# Reshaping a minibinder for a PilT domain-containing protein

Our target is a PilT domain-containing protein from Chromatiaceae.

Target sequence: MNPPLKTLFDISVLVDALTNAEHPAPESSAALTLAATGHITGYVCAATIESLHDLLARTHGYPGASAKLSALRAMLEIAPVDAEVIDSAMGLGWRYFDDALIHECARVNGLDRVISLNAPDFDAATLPVLAPGELLRQVQAAAA

Starting binder sequence: SREERREELVDRLFELQEEIIEEIEENPEKYSPRMIRLGNLANEAVFAFGYYRKSKDPEEKDELLDEIEEILDEIEEILEEPR

Predicted starting complex, target first:
């Protein structure tokens, strides 16, 4: 029996799911269901938390952003960012440093894949980078 | 058992989320108060499952499953209403 795959959620998927009240984001929300129920082991990069709080505070105020982050922490583990992660991301030389950081955070911490709405922006990714719909379909196919 | 109940509610949530996704795909350029409500309820259930997974208190776990079931019942009721 294999353990659930370790999936790193980038900020795009998390913002999409957490701002669902303003427009539906059903695939991003369903991907979070996989983490909430243990079908995958979900992670968020430690560096993402500060950016996410800032974005959420714009629409929900500081207490509302904190509440949403607390709820997220109930279902996602933290993938740490140390000097190795940062040095490795800088060494990639990718066009978008944030994407390199997310990718290397997943790789250095031994995670299996990244989920993002911006998969094409992950230049020469060495881990799978999936859209939420792709993740849902892969999990459904494995269950079939 | 509590774990069996949890598994049944997980299955219900996935089925309902798929129905919500299909309804949005039928009308992807527009979204309505109905679809916002359905999305919000699904999110409430997701977060309740997250809290369930982290909880170590049996009474809290039972209360969370009760809450989840009520949320899923409401989603089903809305989906049965005319659009």
């Amino acid at each position: 029996m294999n353990p659930p795959l370790k999936t790193l959620f980038d900020i795009s998927v998390l913002v999409d799911a957490l701002t669902n009240a303003e427009h539906p984001a059903p695939e991003s929300s369903a991907a979070l269901t996989l983490a909430a129920t243990g079908h995958i082991t979900g992670y968020v990069c430690a560096a993402t938390i500060e950016s996410l709080h800032d974005l959420l505070a714009r629409t929900h105020g500081y207490p509302g952003a904190s509440a949403k982050l607390s709820a997220l922490r109930a279902m996602l583990e933290i993938a740490p960012v140390d000097a190795e992660v940062i040095d490795s991301a800088m060494g990639l030389g990718w066009r978008y440093f944030d994407d390199a950081l997310i990718h290397e955070c997943a790789r250095v911490n031994g995670l299996d894949r990244v989920i993002s709405l911006n998969a094409p922006d992950f230049d020469a990714a060495t881990l799978p980078v999936l859209a939420p719909g792709e993740l849902l379909r892969q999990v459904q196919a494995a269950a079939a | 058992s509590r774990e069996e109940r949890r598994e049944e509610l997980v299955d219900r949530l996935f089925e309902l989320q798929e129905e919500i996704i299909e309804e949005i795909e039928e009308n992807p350029e527009k979204y309505s108060p109905r679809m916002i409500r359905l999305g919000n309820l699904a999110n409430e259930a997701v977060f309740a499952f997250g809290y369930y997974r982290k909880s170590k208190d049996p009474e809290e776990k039972d209360e969370l499953l009760d809450e989840i079931e009520e949320i899923l019942d409401e989603i089903e009721e809305i989906l049965e209403e005319p659009r």

Every structure and every shift in binding here comes from computation, with none measured experimentally.

## The contact faces of the two helices

We begin with Arg6Ile/Leu13Gln/Arg53Glu in the binder, and predicted binding is greatly reduced. In the starting design, our parent, Leu13 on the first helix rests against target Thr33, while Arg6 grazes target Thr37. Arg53, on the second helix, brushes target Ala35, Ala36, Gly38 and Met75. The candidate gives up a hydrophobic side chain and two positive charges, and it cannot be placed reliably on the target. We cannot say which substitution is responsible, and we keep the parent.

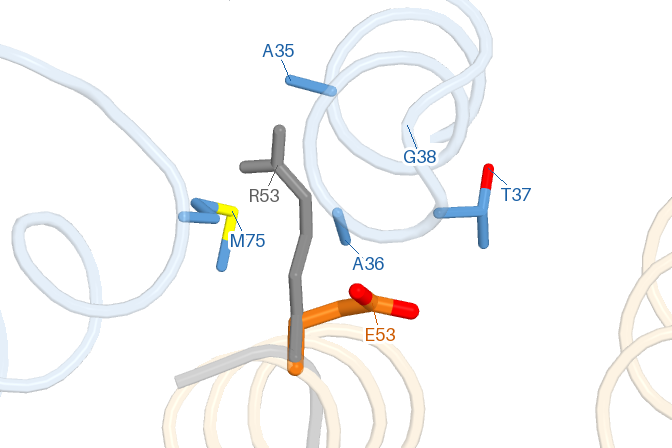
Arg53Glu, laid onto the parent's pose near target Ala35, Thr37 and Gly38, with the old side chain gray, the new one orange and target residues blue. Throughout, dashed lines are the polar contacts of just the one model drawn; a bond that most other predictions lack is treated as absent in the text.

Now take Phe14Ala alone. The modelled interface deteriorates sharply. The parent's Phe14 reaches from the first helix to lie across target Thr33 and Leu34. Alanine leaves only a methyl group, and no dependable binding arrangement emerges, which suggests that the ring's broad nonpolar surface helps anchor this helix.

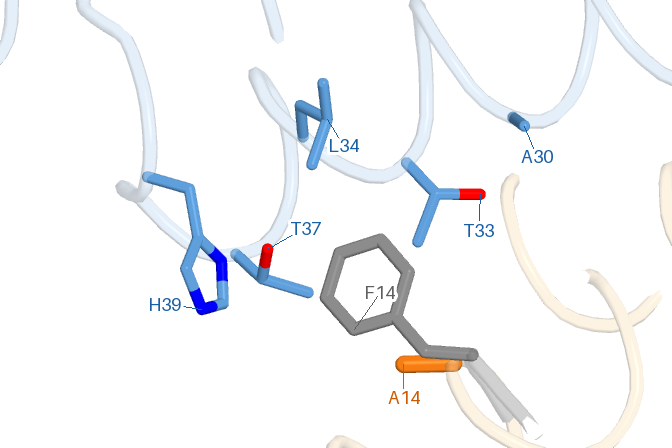
Phe14Ala beside target Thr33, Leu34, Thr37 and His39.

With Arg6Tyr/Ile21Phe/Gly50Leu, predicted binding is greatly reduced. In the parent, Ile21 on the first helix meets target Pro26 and Glu27, and Gly50 on the second sits just within reach of target Ala36, Ala74 and Met75. Both are replaced by larger residues, while position 6 gains a ring. Crowding is plausible, but this candidate's placement is too uncertain to show a clash.

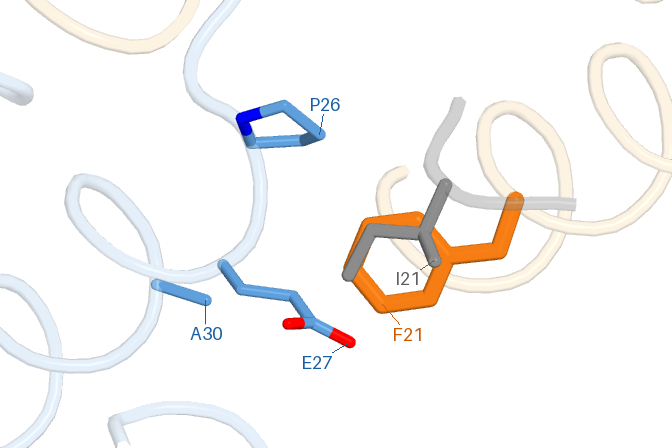
Ile21Phe, laid onto the parent's pose, with target Pro26, Glu27 and Ala30.

The next candidate carries Phe47His, and the modelled interface deteriorates. Phe47, on the binder's second helix, covers a hydrophobic patch formed by target Leu18, Ala71 and Met75. Histidine keeps a ring, but a smaller, more polar one that probably suits those neighbours less well. We get no trustworthy picture of its contacts, and the starting design remains the parent.

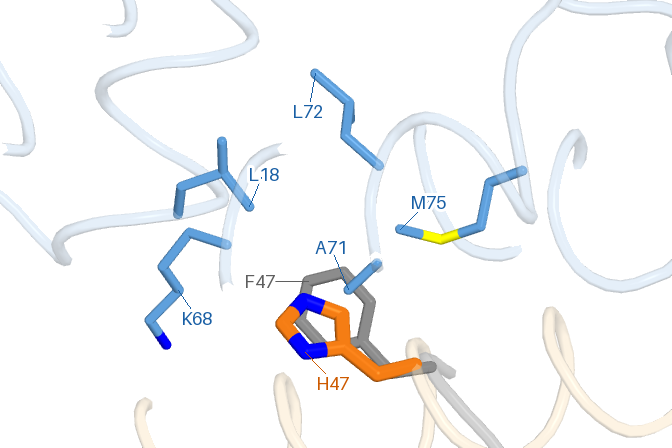
Phe47His among target Leu18, Ala71, Leu72 and Met75.

## Opposite target Pro26 and Met75

Consider Ile24His, late in the binder's first helix. Predicted binding is greatly improved. Isoleucine touches target Pro24 and Pro26; histidine keeps only Pro26, and binder Ile20 now joins it there. Flat aromatic rings often sit well against proline, so we may be seeing a better local fit, though these modest contact changes hardly explain so large a gain. This candidate becomes the parent.

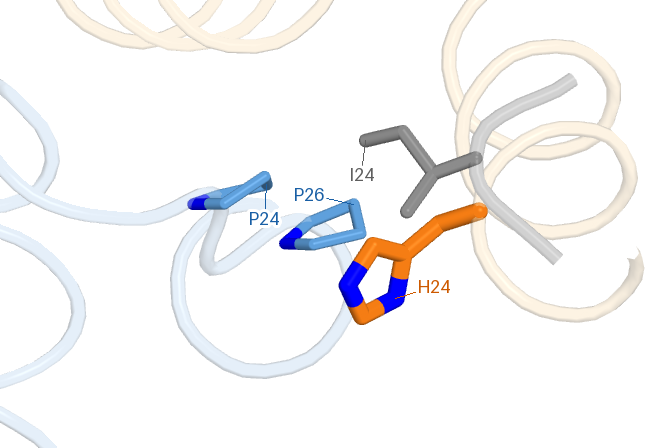
Ile24His next to target Pro24 and Pro26.

On that background comes Val46Glu, and predicted binding is reduced. Val46, midway along the binder's second helix, nestles against target Leu32, Thr33 and Met75. Glutamate loses Met75 but forms hydrogen bonds to target Ser29 and Thr33. Other contacts appear too, including binder Phe49 with target Ala36. Notice that added contacts need not mean a better design: the cost of partly burying a charge probably outweighs them. Valine stays.

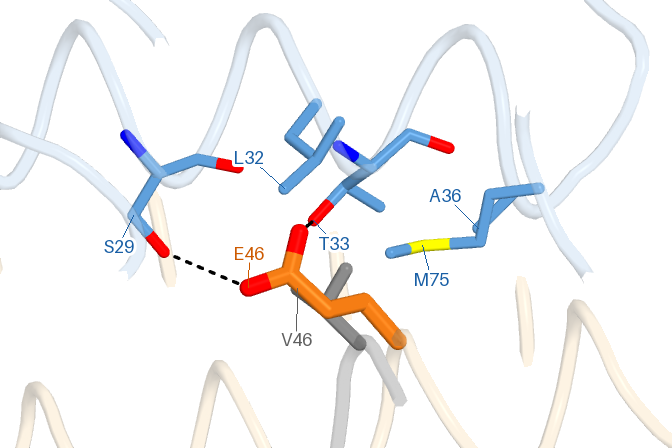
Val46Glu with target Ser29, Leu32, Thr33 and Met75.

One helical turn along, we have Gly50Asn, and the modelled interface deteriorates severely. The parent's glycine only skims target Ala36, Ala74 and Met75, yet with asparagine the binder finds no convincing position. The likely reading is that there is little room for a side chain here, which also fits the earlier candidate containing Gly50Leu.

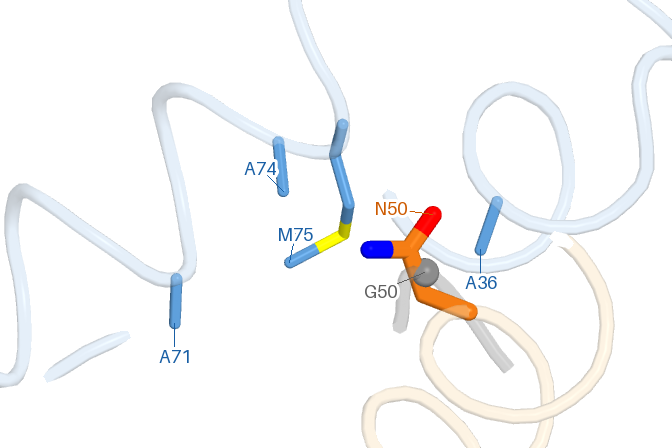
Gly50Asn facing target Ala36, Ala71, Ala74 and Met75.

## Along the target helix bearing Thr33

Back on the binder's first helix, Leu13Phe improves predicted binding. Both side chains lean on target Thr33, and with phenylalanine in place, neighbouring binder Phe14 also reaches target His39. The larger ring may cover the threonine more fully or help position its neighbour. We carry Phe13 forward alongside His24.

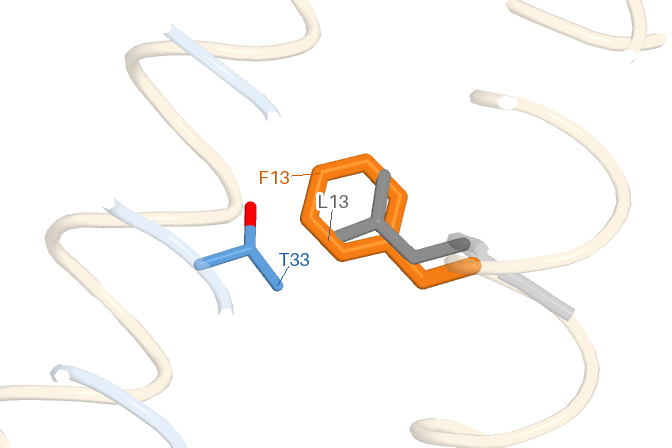
Leu13Phe beside target Thr33.

Next is Glu18Ala, which leaves predicted binding essentially unchanged. This first-helix glutamate makes only glancing contact with target Gln140, and alanine has no consistent partner. The position appears peripheral enough that losing its charge costs little. With nothing gained, we retain the parent.

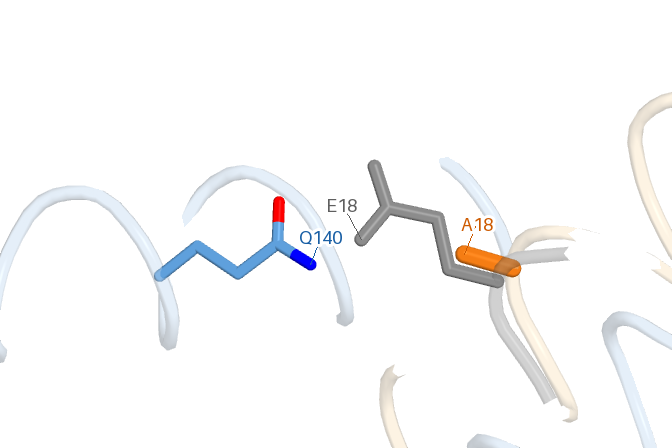
Glu18Ala near target Gln140.

With Phe14Glu, the modelled interface deteriorates. The parent's ring now spans target Thr33, Leu34 and His39. Glutamate trades that coverage for a hydrogen bond to His39, while binder Gln17 settles against target Thr33. Taken with Phe14Ala, this suggests that the site favors a broad hydrophobic surface, for which a polar link is insufficient compensation. Phe14 stays.

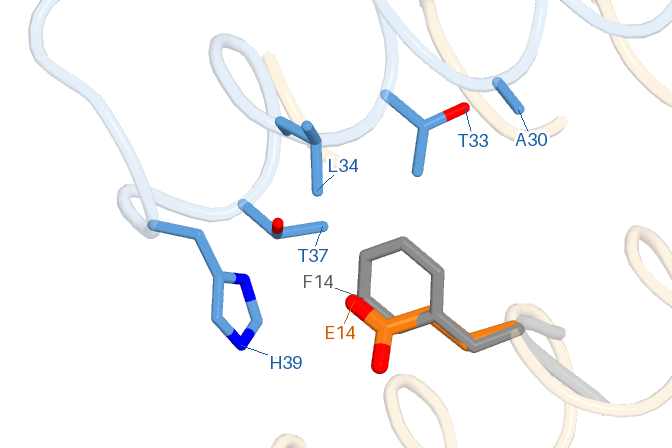
Phe14Glu alongside target Thr33, Leu34 and His39.

We return to the second helix for Val46Thr, and predicted binding is improved. Threonine has nearly valine's shape and preserves the contacts with target Leu32, Thr33 and Met75, while adding a hydrogen bond to Thr33. Binder Gln17 also gains close contact with target Thr33, as does binder Ile36 with target Glu22. Remember that glutamate at this position also bonds to Thr33, so threonine's advantage probably lies in doing so while staying compact and neutral. This is our new parent.

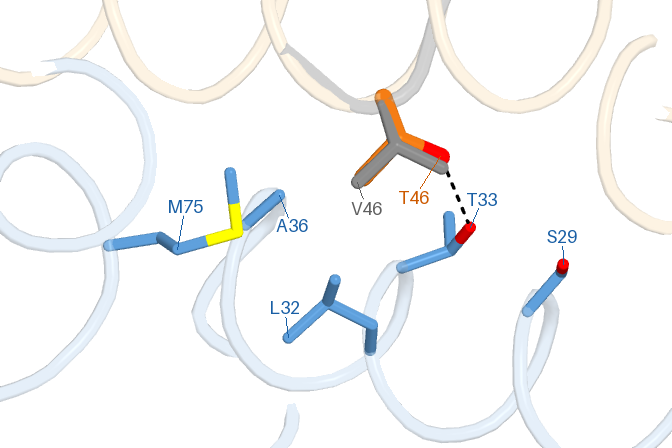
Val46Thr among target Ser29, Leu32, Thr33 and Met75.

Now take Val10Thr/Phe14Ile/Ile20Leu, all on the first helix. Predicted binding is greatly reduced. Binder Thr10 maintains valine's contact with target Thr37. Ile14, however, loses target Thr33 and Leu34 and merely brushes His39, while Leu20 scarcely reaches target Pro26. Hydrophobic character seems insufficient without a matching shape. Losing the ring fits our other results at position 14, but we cannot separate the three substitutions, and none is kept.

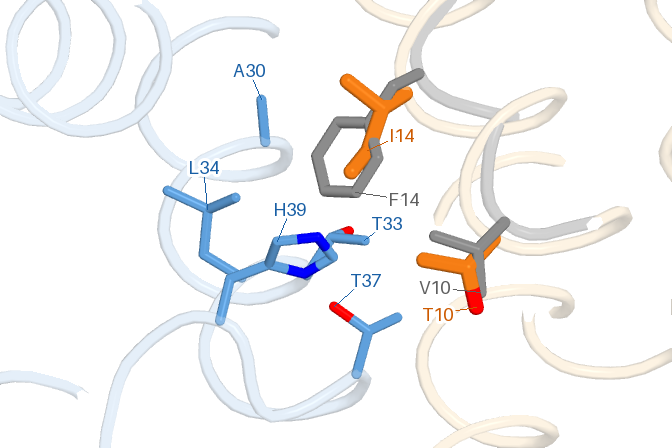
Phe14Ile and Val10Thr with target Thr33, Leu34, Thr37 and His39.

## The binder's connecting loop and second helix

Our next candidate is Tyr31Ser/Gly39Ala/Asn43Asp, and the modelled interface improves. In this parent, loop residue Tyr31 has no lasting target contact; serine lightly touches target Glu22, His23 and Pro24. On the second helix, Ala39 preserves glycine's backbone hydrogen bond to target Asn20 and adds contact with Asn20 and Pro24. Asp43 exchanges asparagine's hydrogen bonds, to target Ser29 and the Ala17 backbone, for one to Asn20.

Elsewhere, binder His24 gains a hydrogen bond to the backbone of target Pro24, while binder Ile36 and Phe47 lose touch with target Ala21 and Leu18, respectively. A closer fit around target Asn20 and Pro24 may outweigh those losses, but no single substitution can take the credit. All three pass into the new parent.

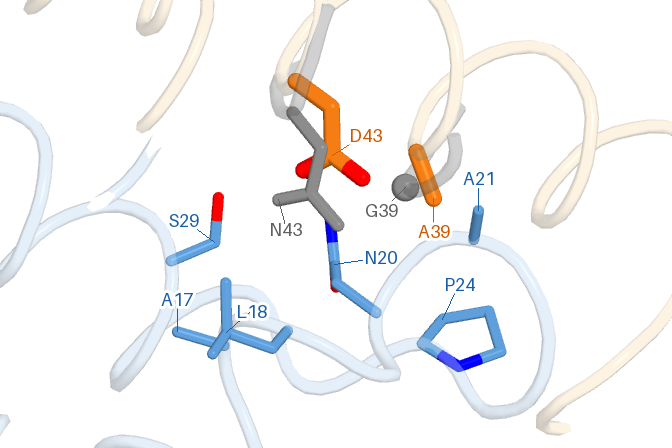
Asn43Asp and Gly39Ala near target Ala17, Asn20, Pro24 and Ser29.

Under Lys54Leu, predicted binding is about the same. At this far end of the second helix, either side chain lies against target Ala74, so leucine can presumably stand in for lysine's hydrocarbon stem. The starting design's salt bridge from Lys54 to target Glu77 is already absent in this parent, which may explain why the charge is dispensable. We keep lysine.

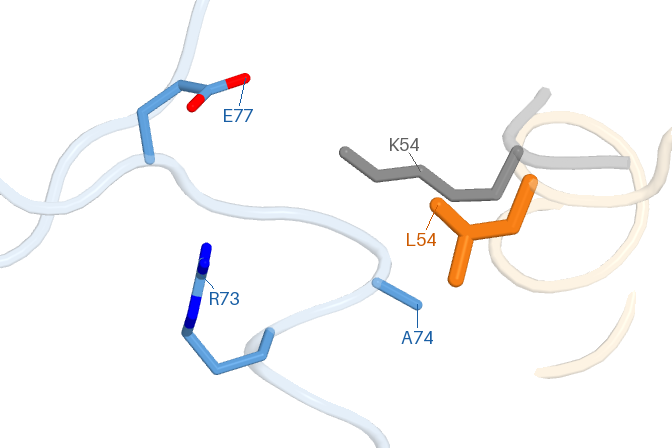
Lys54Leu beside target Arg73, Ala74 and Glu77.

Phe49Tyr leaves the modelled interface about as favorable as before. Either ring, projecting from the second helix, contacts target Ala36 and Thr37, and the added hydroxyl finds no hydrogen-bond partner on the target. Binder Phe14 loses contact with target Thr33, and binder Thr46 with target Leu32, at no evident net cost. The parent stands.

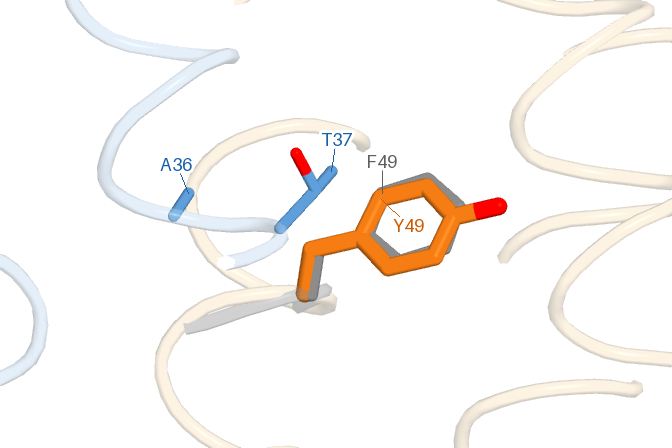
Phe49Tyr against target Ala36 and Thr37.

With Lys54Gln, predicted binding is effectively unchanged. Glutamine meets target Ala74 just as lysine does. Charged, hydrophobic and neutral polar side chains thus fare alike here, perhaps because each is long enough to reach that small methyl group. The substitution is not carried forward.

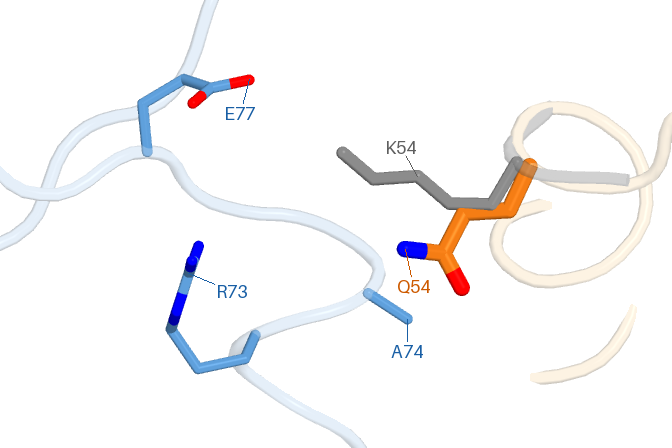
Lys54Gln with target Arg73, Ala74 and Glu77.

Now consider Thr46Ile/Arg53Glu/Lys54Ser, for which predicted binding is reduced. Binder Ile46 touches target Ser29, Leu32 and Met75, but gives up threonine's contact and hydrogen bond with Thr33. The parent's Arg53 bonds to the backbone of target Ala35 and lies along Thr37 and Gly38; glutamate, shorter and oppositely charged, only grazes target Ala36. Ser54 has no stable partner, and binder Ile36 parts from target Glu22. Any of these losses could contribute, and we stay with the parent.

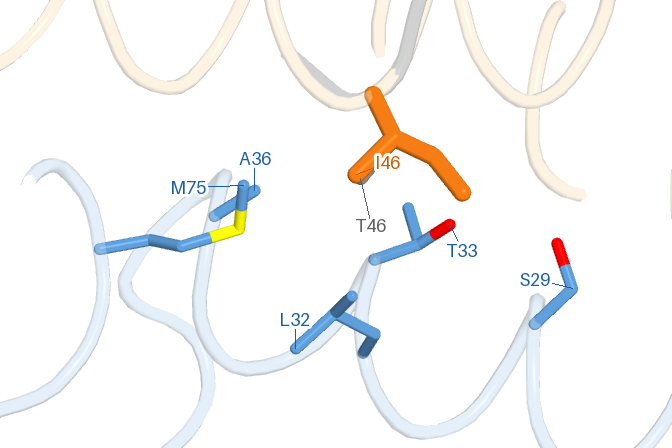
Thr46Ile among target Ser29, Leu32, Thr33 and Met75.

## The interface as a whole

The best design carries Leu13Phe/Ile24His/Tyr31Ser/Gly39Ala/Asn43Asp/Val46Thr. Its predicted binding is greatly improved over the start, and its interface is modelled with confidence.

Final binder sequence: SREERREELVDRFFELQEEIIEEHEENPEKSSPRMIRLANLADEATFAFGYYRKSKDPEEKDELLDEIEEILDEIEEILEEPR

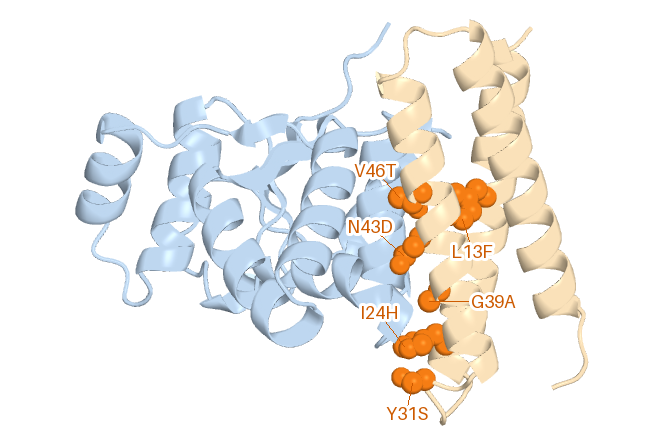
The whole final complex, with the target pale blue, the binder pale orange and the side chains that differ from the start as orange spheres.

So what does this target want? Around its Thr33, the predictions favor aromatic rings at binder positions 13 and 14, and a compact, neutral hydrogen-bonding residue, threonine, at 46. Against target Pro24 and Pro26, they favor histidine at 24, with isoleucines retained at 20 and 21. Near target Asn20 and Pro24, binder Ser31, Ala39 and Asp43 are supported as a group.

Facing target Met75, the predictions favor phenylalanine at binder position 47 and glycine at 50. Binder Arg53 looks worth keeping, although it is only ever replaced alongside other residues. There is more freedom at 18 and 54, and position 49 accepts phenylalanine or tyrosine.

The predictions argue against removing the ring at 14, putting a negative charge at 46, making 47 more polar or adding bulk at 50. A new hydrogen bond seems most useful when the close fit around it is preserved.